# Substitutions in a minibinder against a DUF4180 domain-containing protein

The target is a DUF4180 domain-containing protein from Streptomycetaceae.

Target sequence: MSEHHEATETVETVAGSEVVEIAGTTVLRLPAEGTVIGGERDAMDLIGDAMGRDATWVVVPAARLGEDFFRLSTRVAGGIVQKFVNYRIGLAVTGDISEHVAASSALRDFVVESNRGNQLWFLADAGEFDARLTRA

Starting binder sequence: MSRRERRRNRRRARRARRELRALKRRAEASGKEEFADLAEQMLGEDRDGIEDPDAVALILGALQWLVGVLTKALGR

Predicted complex (target, then binder):
Amino acid sequence: MSEHHEATETVETVAGSEVVEIAGTTVLRLPAEGTVIGGERDAMDLIGDAMGRDATWVVVPAARLGEDFFRLSTRVAGGIVQKFVNYRIGLAVTGDISEHVAASSALRDFVVESNRGNQLWFLADAGEFDARLTRA
Amino acid sequence: MSRRERRRNRRRARRARRELRALKRRAEASGKEEFADLAEQMLGEDRDGIEDPDAVALILGALQWLVGVLTKALGR
């Protein structure tokens, strides 16, 4: 019962990344600009950063993930997501992915079913993430 | 974690792997190669921690999560 007067707080900004508190959950948000997060090593770096800041979610703009992430056969998404799930850090991908989803029914179905759980989300923007986390 | 709980987690992980192998075959039979690839990737990536009880407990959750997602996705 500590929700009245509570607001999202920005705790720290380092190298463009932002740590915020949303409904009692600590979240690491990445900026839209930056290098492509293209593999398991990049995922482990993010997970380590999140754990070091007590974040349990990482929010990544779709532009940071590159085209190969959205083509499931490249194994990029599988490798990245497996690491986040293994370490129990949620991963939210924000931004317009409609062209990727239109190009692949497997990706569309994967996105739909992932969004029904609490490990991997594909959302329009950070505002939708905040609203969903507040409802959760 | 107790010895009994460690044995239970190993049994559950073996069950989850069997389920994931079945989902891989179902995906292949349905022409859903991307789902087959995801299943195979998960099956291959958890080998190094199989004997470590803490690694088994961690991997069990990821295995069960993917079984759940693919079961629903392949049922669509």
């Amino acid at each position: 019962m500590s929700e009245h007067h509570e607001a999202t707080e920005t705790v720290e900004t380092v190298a463009g990344s932002e740590v915020v508190e949303i409904a009692g959950t600590t979240v690491l948000r990445l900026p839209a600009e930056g290098t492509v997060i293209g593999g398991e090593r990049d995922a482990m770096d993010l997970i380590g950063d999140a754990m070091g800041r007590d974040a349990t979610w990482v929010v990544v703009p779709a532009a940071r993930l590159g085209e190969d992430f959205f083509r499931l056969s490249t194994r990029v998404a599988g490798g990245i997501v497996q690491k986040f799930v293994n370490y129990r850090i949620g991963l939210a991908v924000t931004g317009d992915i409609s062209e990727h989803v239109a190009a692949s029914s497997a990706l569309r179905d994967f996105v739909v079913e992932s969004n029904r759980g609490n490990q991997l989300w594909f959302l329009a923007d950070a505002g939708e993430f905040d609203a969903r986390l507040t409802r959760a | 974690m107790s010895r009994r709980e460690r044995r239970r987690n190993r049994r559950r992980a073996r069950r989850a792997r069997r389920e994931l192998r079945a989902l891989k075959r179902r995906a292949e039979a349905s022409g859903k190669e991307e789902f087959a690839d995801l299943a195979e990737q998960m099956l291959g990536e958890d080998r190094d921690g199989i004997e470590d009880p803490d690694a088994v407990a961690l991997i069990l959750g990821a295995l069960q999560w993917l079984v759940g997602v693919l079961t629903k996705a392949l049922g669509r």

All structures and binding outcomes here come from computation, not from experiment.

## Round 1: E to R at position 34

Binder E34, in helix 2, rests against target L72 and A106. Substituting arginine is predicted to weaken binding greatly. No reliable bound pose emerges, so contacts cannot explain the loss, and the starting design remains the template on which substitutions are made.

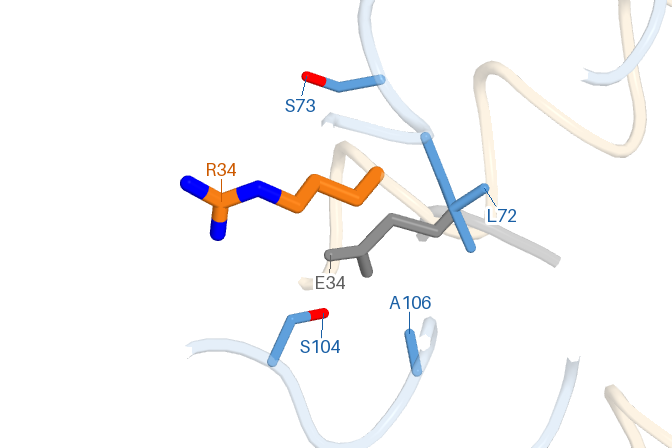
E to R at position 34, with the old side chain gray, the new one orange, and target L72, S73, S104 and A106 blue. Throughout, dashed lines are the polar contacts of just the one model drawn; only those that persist from model to model count as bonds in the text.

## Round 2: E to L at position 34

Hydrophobic leucine replaces the same glutamate beside target L72 and A106. Predicted binding is much weaker. Again the binder cannot be placed with confidence; one inference is that glutamate supplies something beyond nonpolar contact.

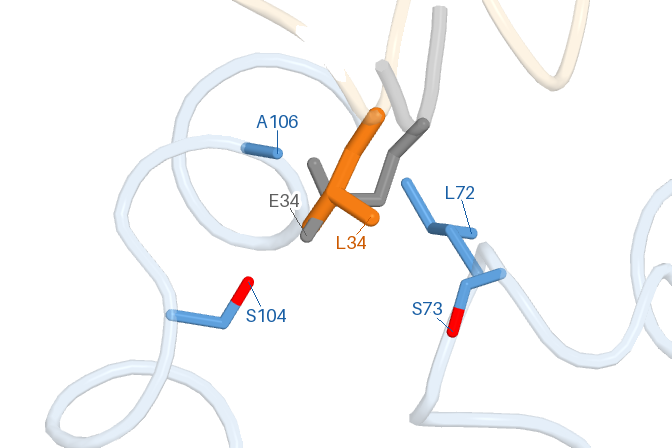
E to L at position 34, near target L72, S73, S104 and A106.

## Round 3: G to W at position 61

In helix 3, binder G61 has no consistent target contact. Tryptophan here leaves predicted binding essentially unchanged and is not kept. Its ring lies against target V85 and R88, suggesting that added contact alone need not improve an interface.

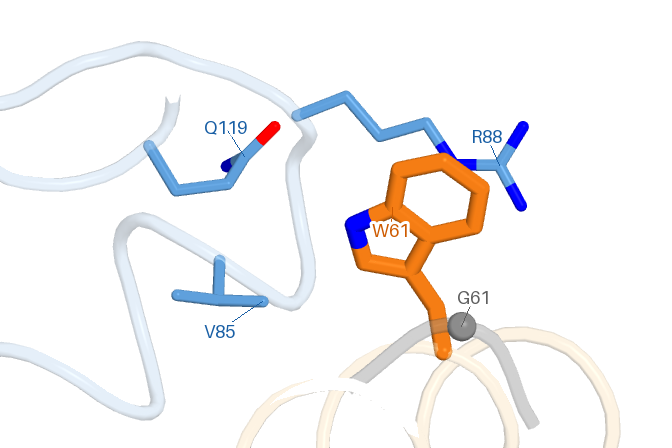
G to W at position 61, with target V85, R88 and Q119.

## Round 4: K to R at position 72

Binder K72, further along helix 3, touches target E113. Exchanging it for arginine is predicted to strengthen binding greatly, and R72 enters the template. It keeps the contact while adding a salt bridge to E113 and a hydrogen bond to that residue's backbone. Both side chains are positive, so the gain probably reflects arginine's guanidinium group, which donates hydrogen bonds across a wider span.

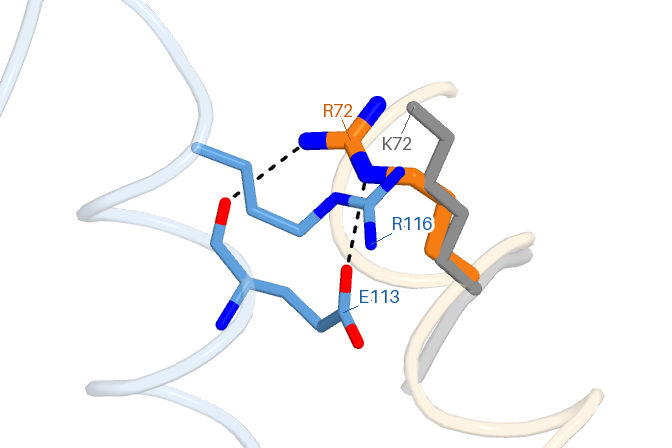
K to R at position 72, beside target E113 and R116.

## Round 5: G to E at position 44

Glutamate replaces binder G44, a helix 2 residue without a steady target partner. The substitution is predicted to strengthen binding and is carried forward. E44 forms a salt bridge with target R75, the likely source of the gain, although replacing glycine may also steady the helix.

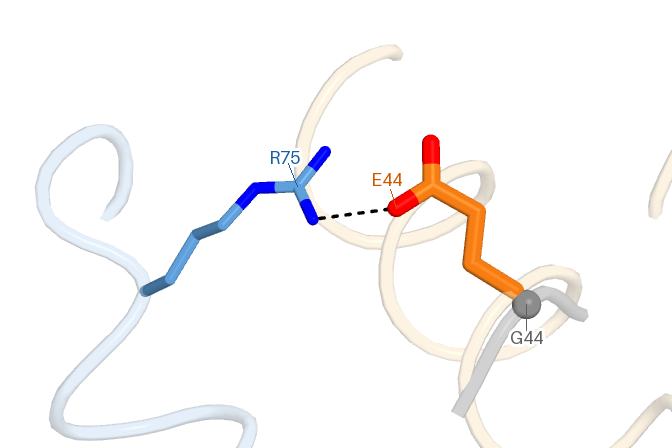
G to E at position 44, with target R75.

## Round 6: L to R at position 58

Binder L58, in helix 3, lies against target Y87. With arginine there, predicted binding is about the same, and the template stands. R58 meets target N86 and Y87, while at target Q82 binder E45 gains contact and binder D46 loses a hydrogen bond. These shifts may offset one another.

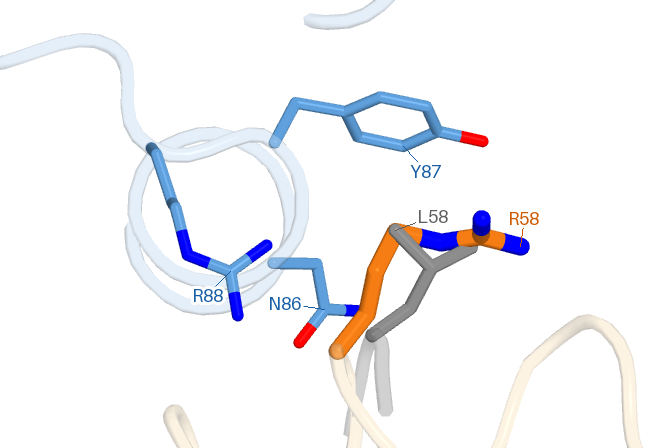
L to R at position 58, near target N86, Y87 and R88.

## Round 7: A to L at position 62

Binder A62, which faces target V85 from helix 3, becomes leucine. This is predicted to weaken binding sharply, so alanine stays. L62 touches target Q82 as well as V85, but binder L58 leaves target Y87, and binder R72 loses its backbone hydrogen bond and approaches the positive target R116. The extra bulk plausibly shifts the helix.

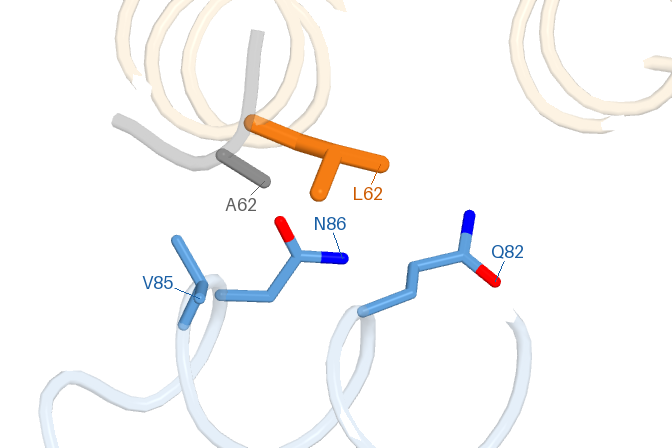
A to L at position 62, with target Q82, V85 and N86.

## Round 8: E to H at position 34

In the current template, binder E34 touches target L72 and A106 and hydrogen-bonds to target S104. Histidine is predicted to weaken binding severely and is discarded. No dependable pose results, leaving loss of the S104 bond as only a possible cause.

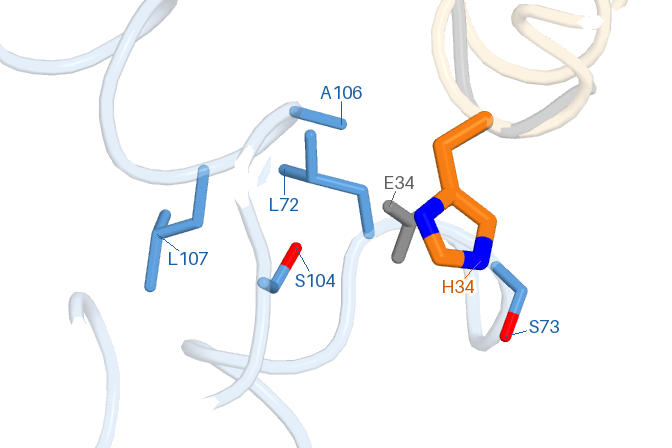
E to H at position 34, among target L72, S73, S104, A106 and L107.

## Round 9: E to L at position 34

Leucine is now tried in the template carrying R72 and E44, replacing the glutamate that meets target L72, S104 and A106. Predicted binding falls steeply, and E34 is retained. The pose is again uncertain. Since arginine, histidine and leucine all fare poorly, the site may depend on glutamate's carboxylate.

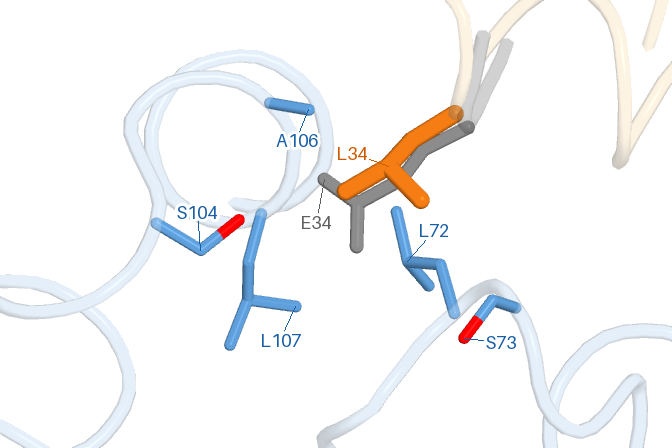
E to L at position 34, among target L72, S73, S104, A106 and L107.

## Round 10: F to L at position 35

Binder F35, in helix 2, sits against target A106. Substituting leucine makes little difference to predicted binding and is not adopted. L35 still reaches A106, so the aromatic ring seems dispensable. Among other shifts, binder K32 gains a salt bridge to target D109, while binder D46 loses its hydrogen bond to target Q82.

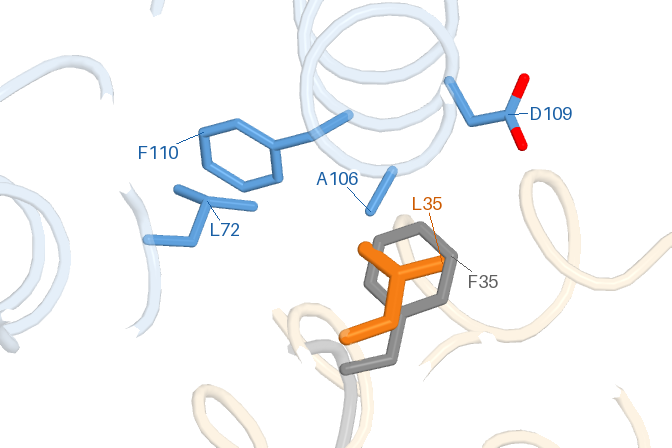
F to L at position 35, with target L72, A106, D109 and F110.

## Round 11: E to W at position 44

Tryptophan replaces binder E44, the salt-bridge partner of target R75. The change is predicted to weaken binding greatly and is dropped. W44 finds no lasting contact, and the binder also loses interactions with target Q82 and Y87. The missing charge pair probably matters, and the large ring may disturb the wider fit.

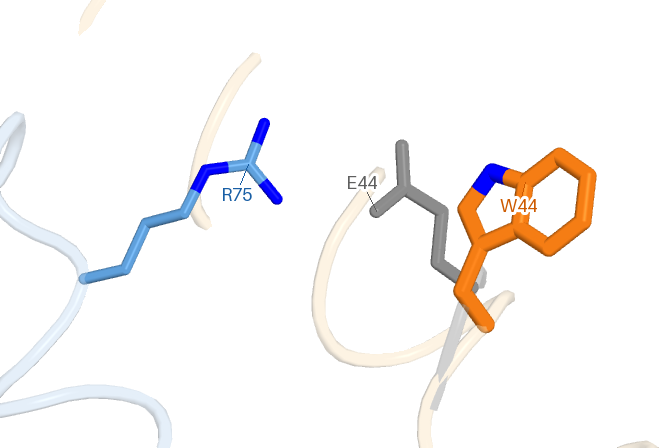
E to W at position 44, with target R75.

## Round 12: L to M at position 38

Binder L38, in helix 2, contacts target F110. Methionine here is predicted to strengthen binding and joins the template. M38 reaches both target L72 and F110, and neighboring binder D37 gains a salt bridge to target R75. The longer, flexible side chain may fit this hydrophobic patch better, with the new charge pair perhaps contributing.

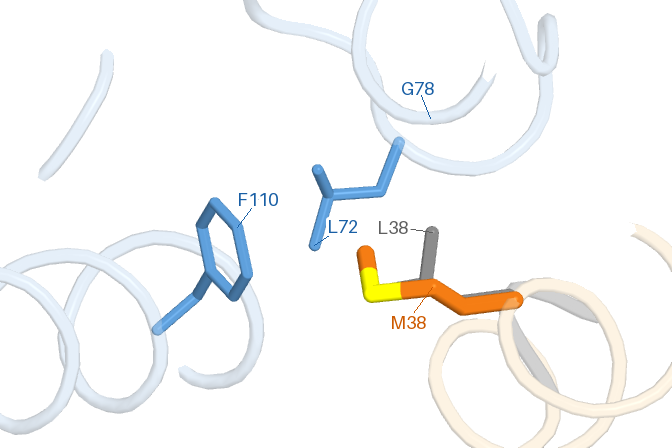
L to M at position 38, near target L72, G78 and F110.

## Round 13: R to Y at position 72

Binder R72 engages target E113 through packing, a salt bridge and a backbone hydrogen bond. With tyrosine instead, predicted binding is far weaker, so arginine remains. Y72 preserves only the packing, and binder R76 loses its salt bridge to target D109. Together with the lysine comparison, this suggests that the site rewards both arginine's charge and its geometry.

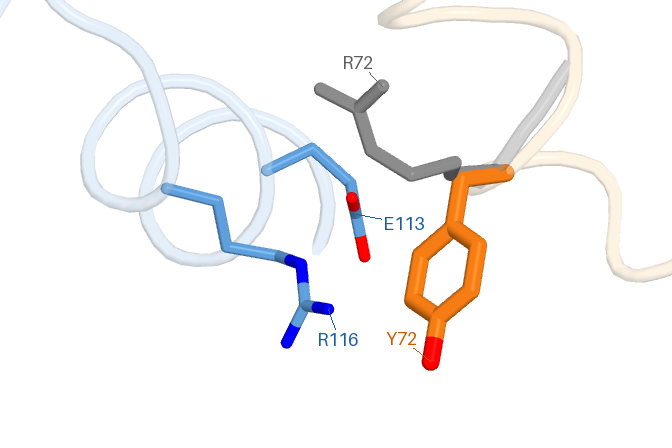
R to Y at position 72, beside target E113 and R116.

## Round 14: L to R at position 58

In the template containing M38, binder L58 only grazes target N86 and R88. Introducing arginine has no clear effect on predicted binding, and leucine is kept. R58 settles against target N86 and Y87, contacts that apparently contribute little.

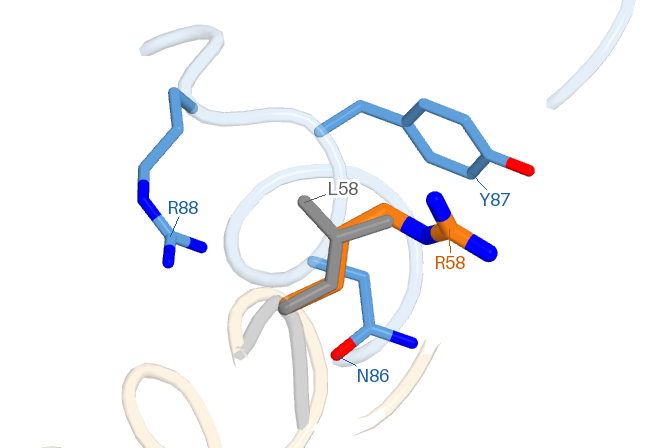
L to R at position 58, with target N86, Y87 and R88.

## Round 15: K to N at position 32

Asparagine replaces binder K32, a loop residue with no persistent target contact. Predicted binding holds roughly level, leaving the template as it is. Binder E34 gains a hydrogen bond to target S104, but N32 itself finds no partner, probably because it lies outside the interface.

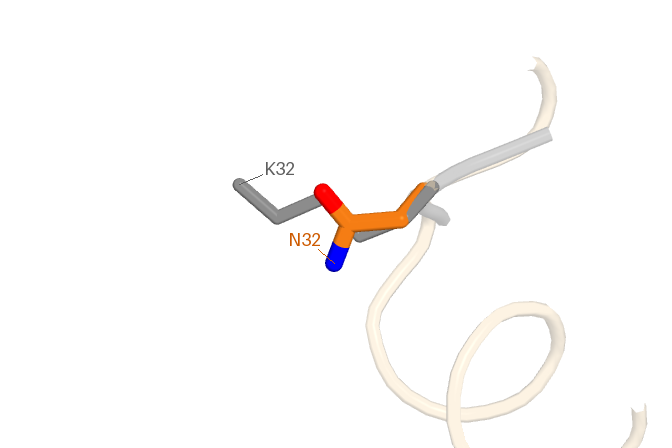
K to N at position 32, with no target residue near enough to draw.

## Round 16: R to Q at position 76

The binder's terminal R76 forms salt bridges with target D109 and E113, close to the positive target R108 and R116. Glutamine is predicted to bind about as well and is not carried forward. Q76 merely brushes E113; lost attraction may be balanced by relief from repulsion.

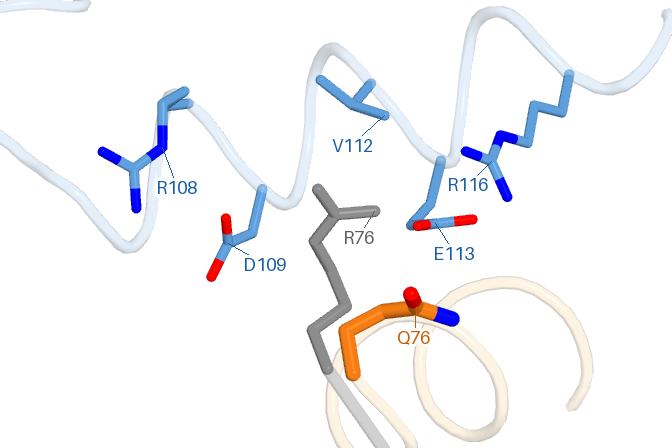
R to Q at position 76, among target R108, D109, V112, E113 and R116.

## Round 17: Q to E at position 41

Binder Q41, in helix 2, touches target R75 and G78 and hydrogen-bonds to the R75 backbone. Glutamate is predicted to weaken binding markedly and is set aside. E41 still touches R75 but loses the hydrogen bond and sits near the negative target E40, while binder D37 loses its salt bridge. Trading an amide donor for a repelled carboxylate likely accounts for the loss.

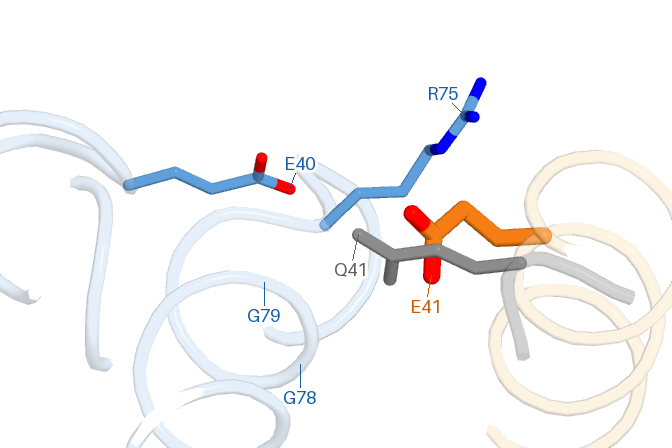
Q to E at position 41, near target E40, R75, G78 and G79.

## The resulting design and the target's preferences

The best design combines K to R at position 72, G to E at position 44 and L to M at position 38. It is predicted to bind much more strongly than the starting design, with a confidently modelled interface.

Final binder sequence: MSRRERRRNRRRARRARRELRALKRRAEASGKEEFADMAEQMLEEDRDGIEDPDAVALILGALQWLVGVLTRALGR

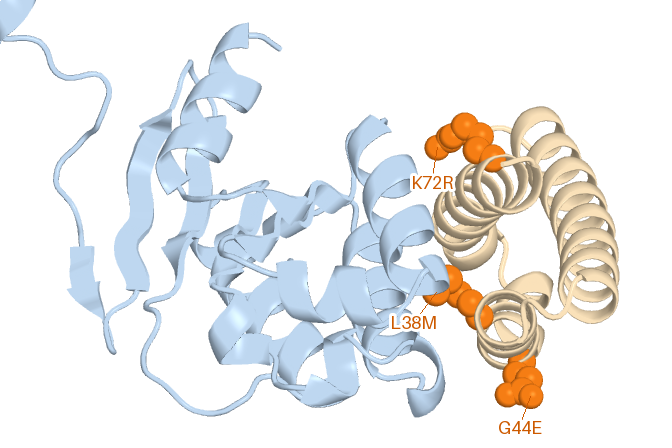
The whole final complex, with the target pale blue, the binder pale orange and the substituted side chains as orange spheres.

The predictions favor a hydrophobic center flanked by specific polar contacts. On binder helix 2, they favor glutamate at 34, methionine at 38 against target L72 and F110, and glutamine at 41 and glutamate at 44 to engage the backbone and charge of target R75. On helix 3, they favor a small residue at 62 against target V85 and arginine at 72 for target E113. Binder W65 and V69 also cover the patch around target F110, although neither is tested by substitution.

Binder positions 32, 35, 58, 61 and 76 tolerate the substitutions tried, without predicted gain. The changes to avoid, according to the predictions, are replacing E34 or R72, putting a bulky hydrophobic residue at 44 or 62, and placing a negative charge at 41, near target E40.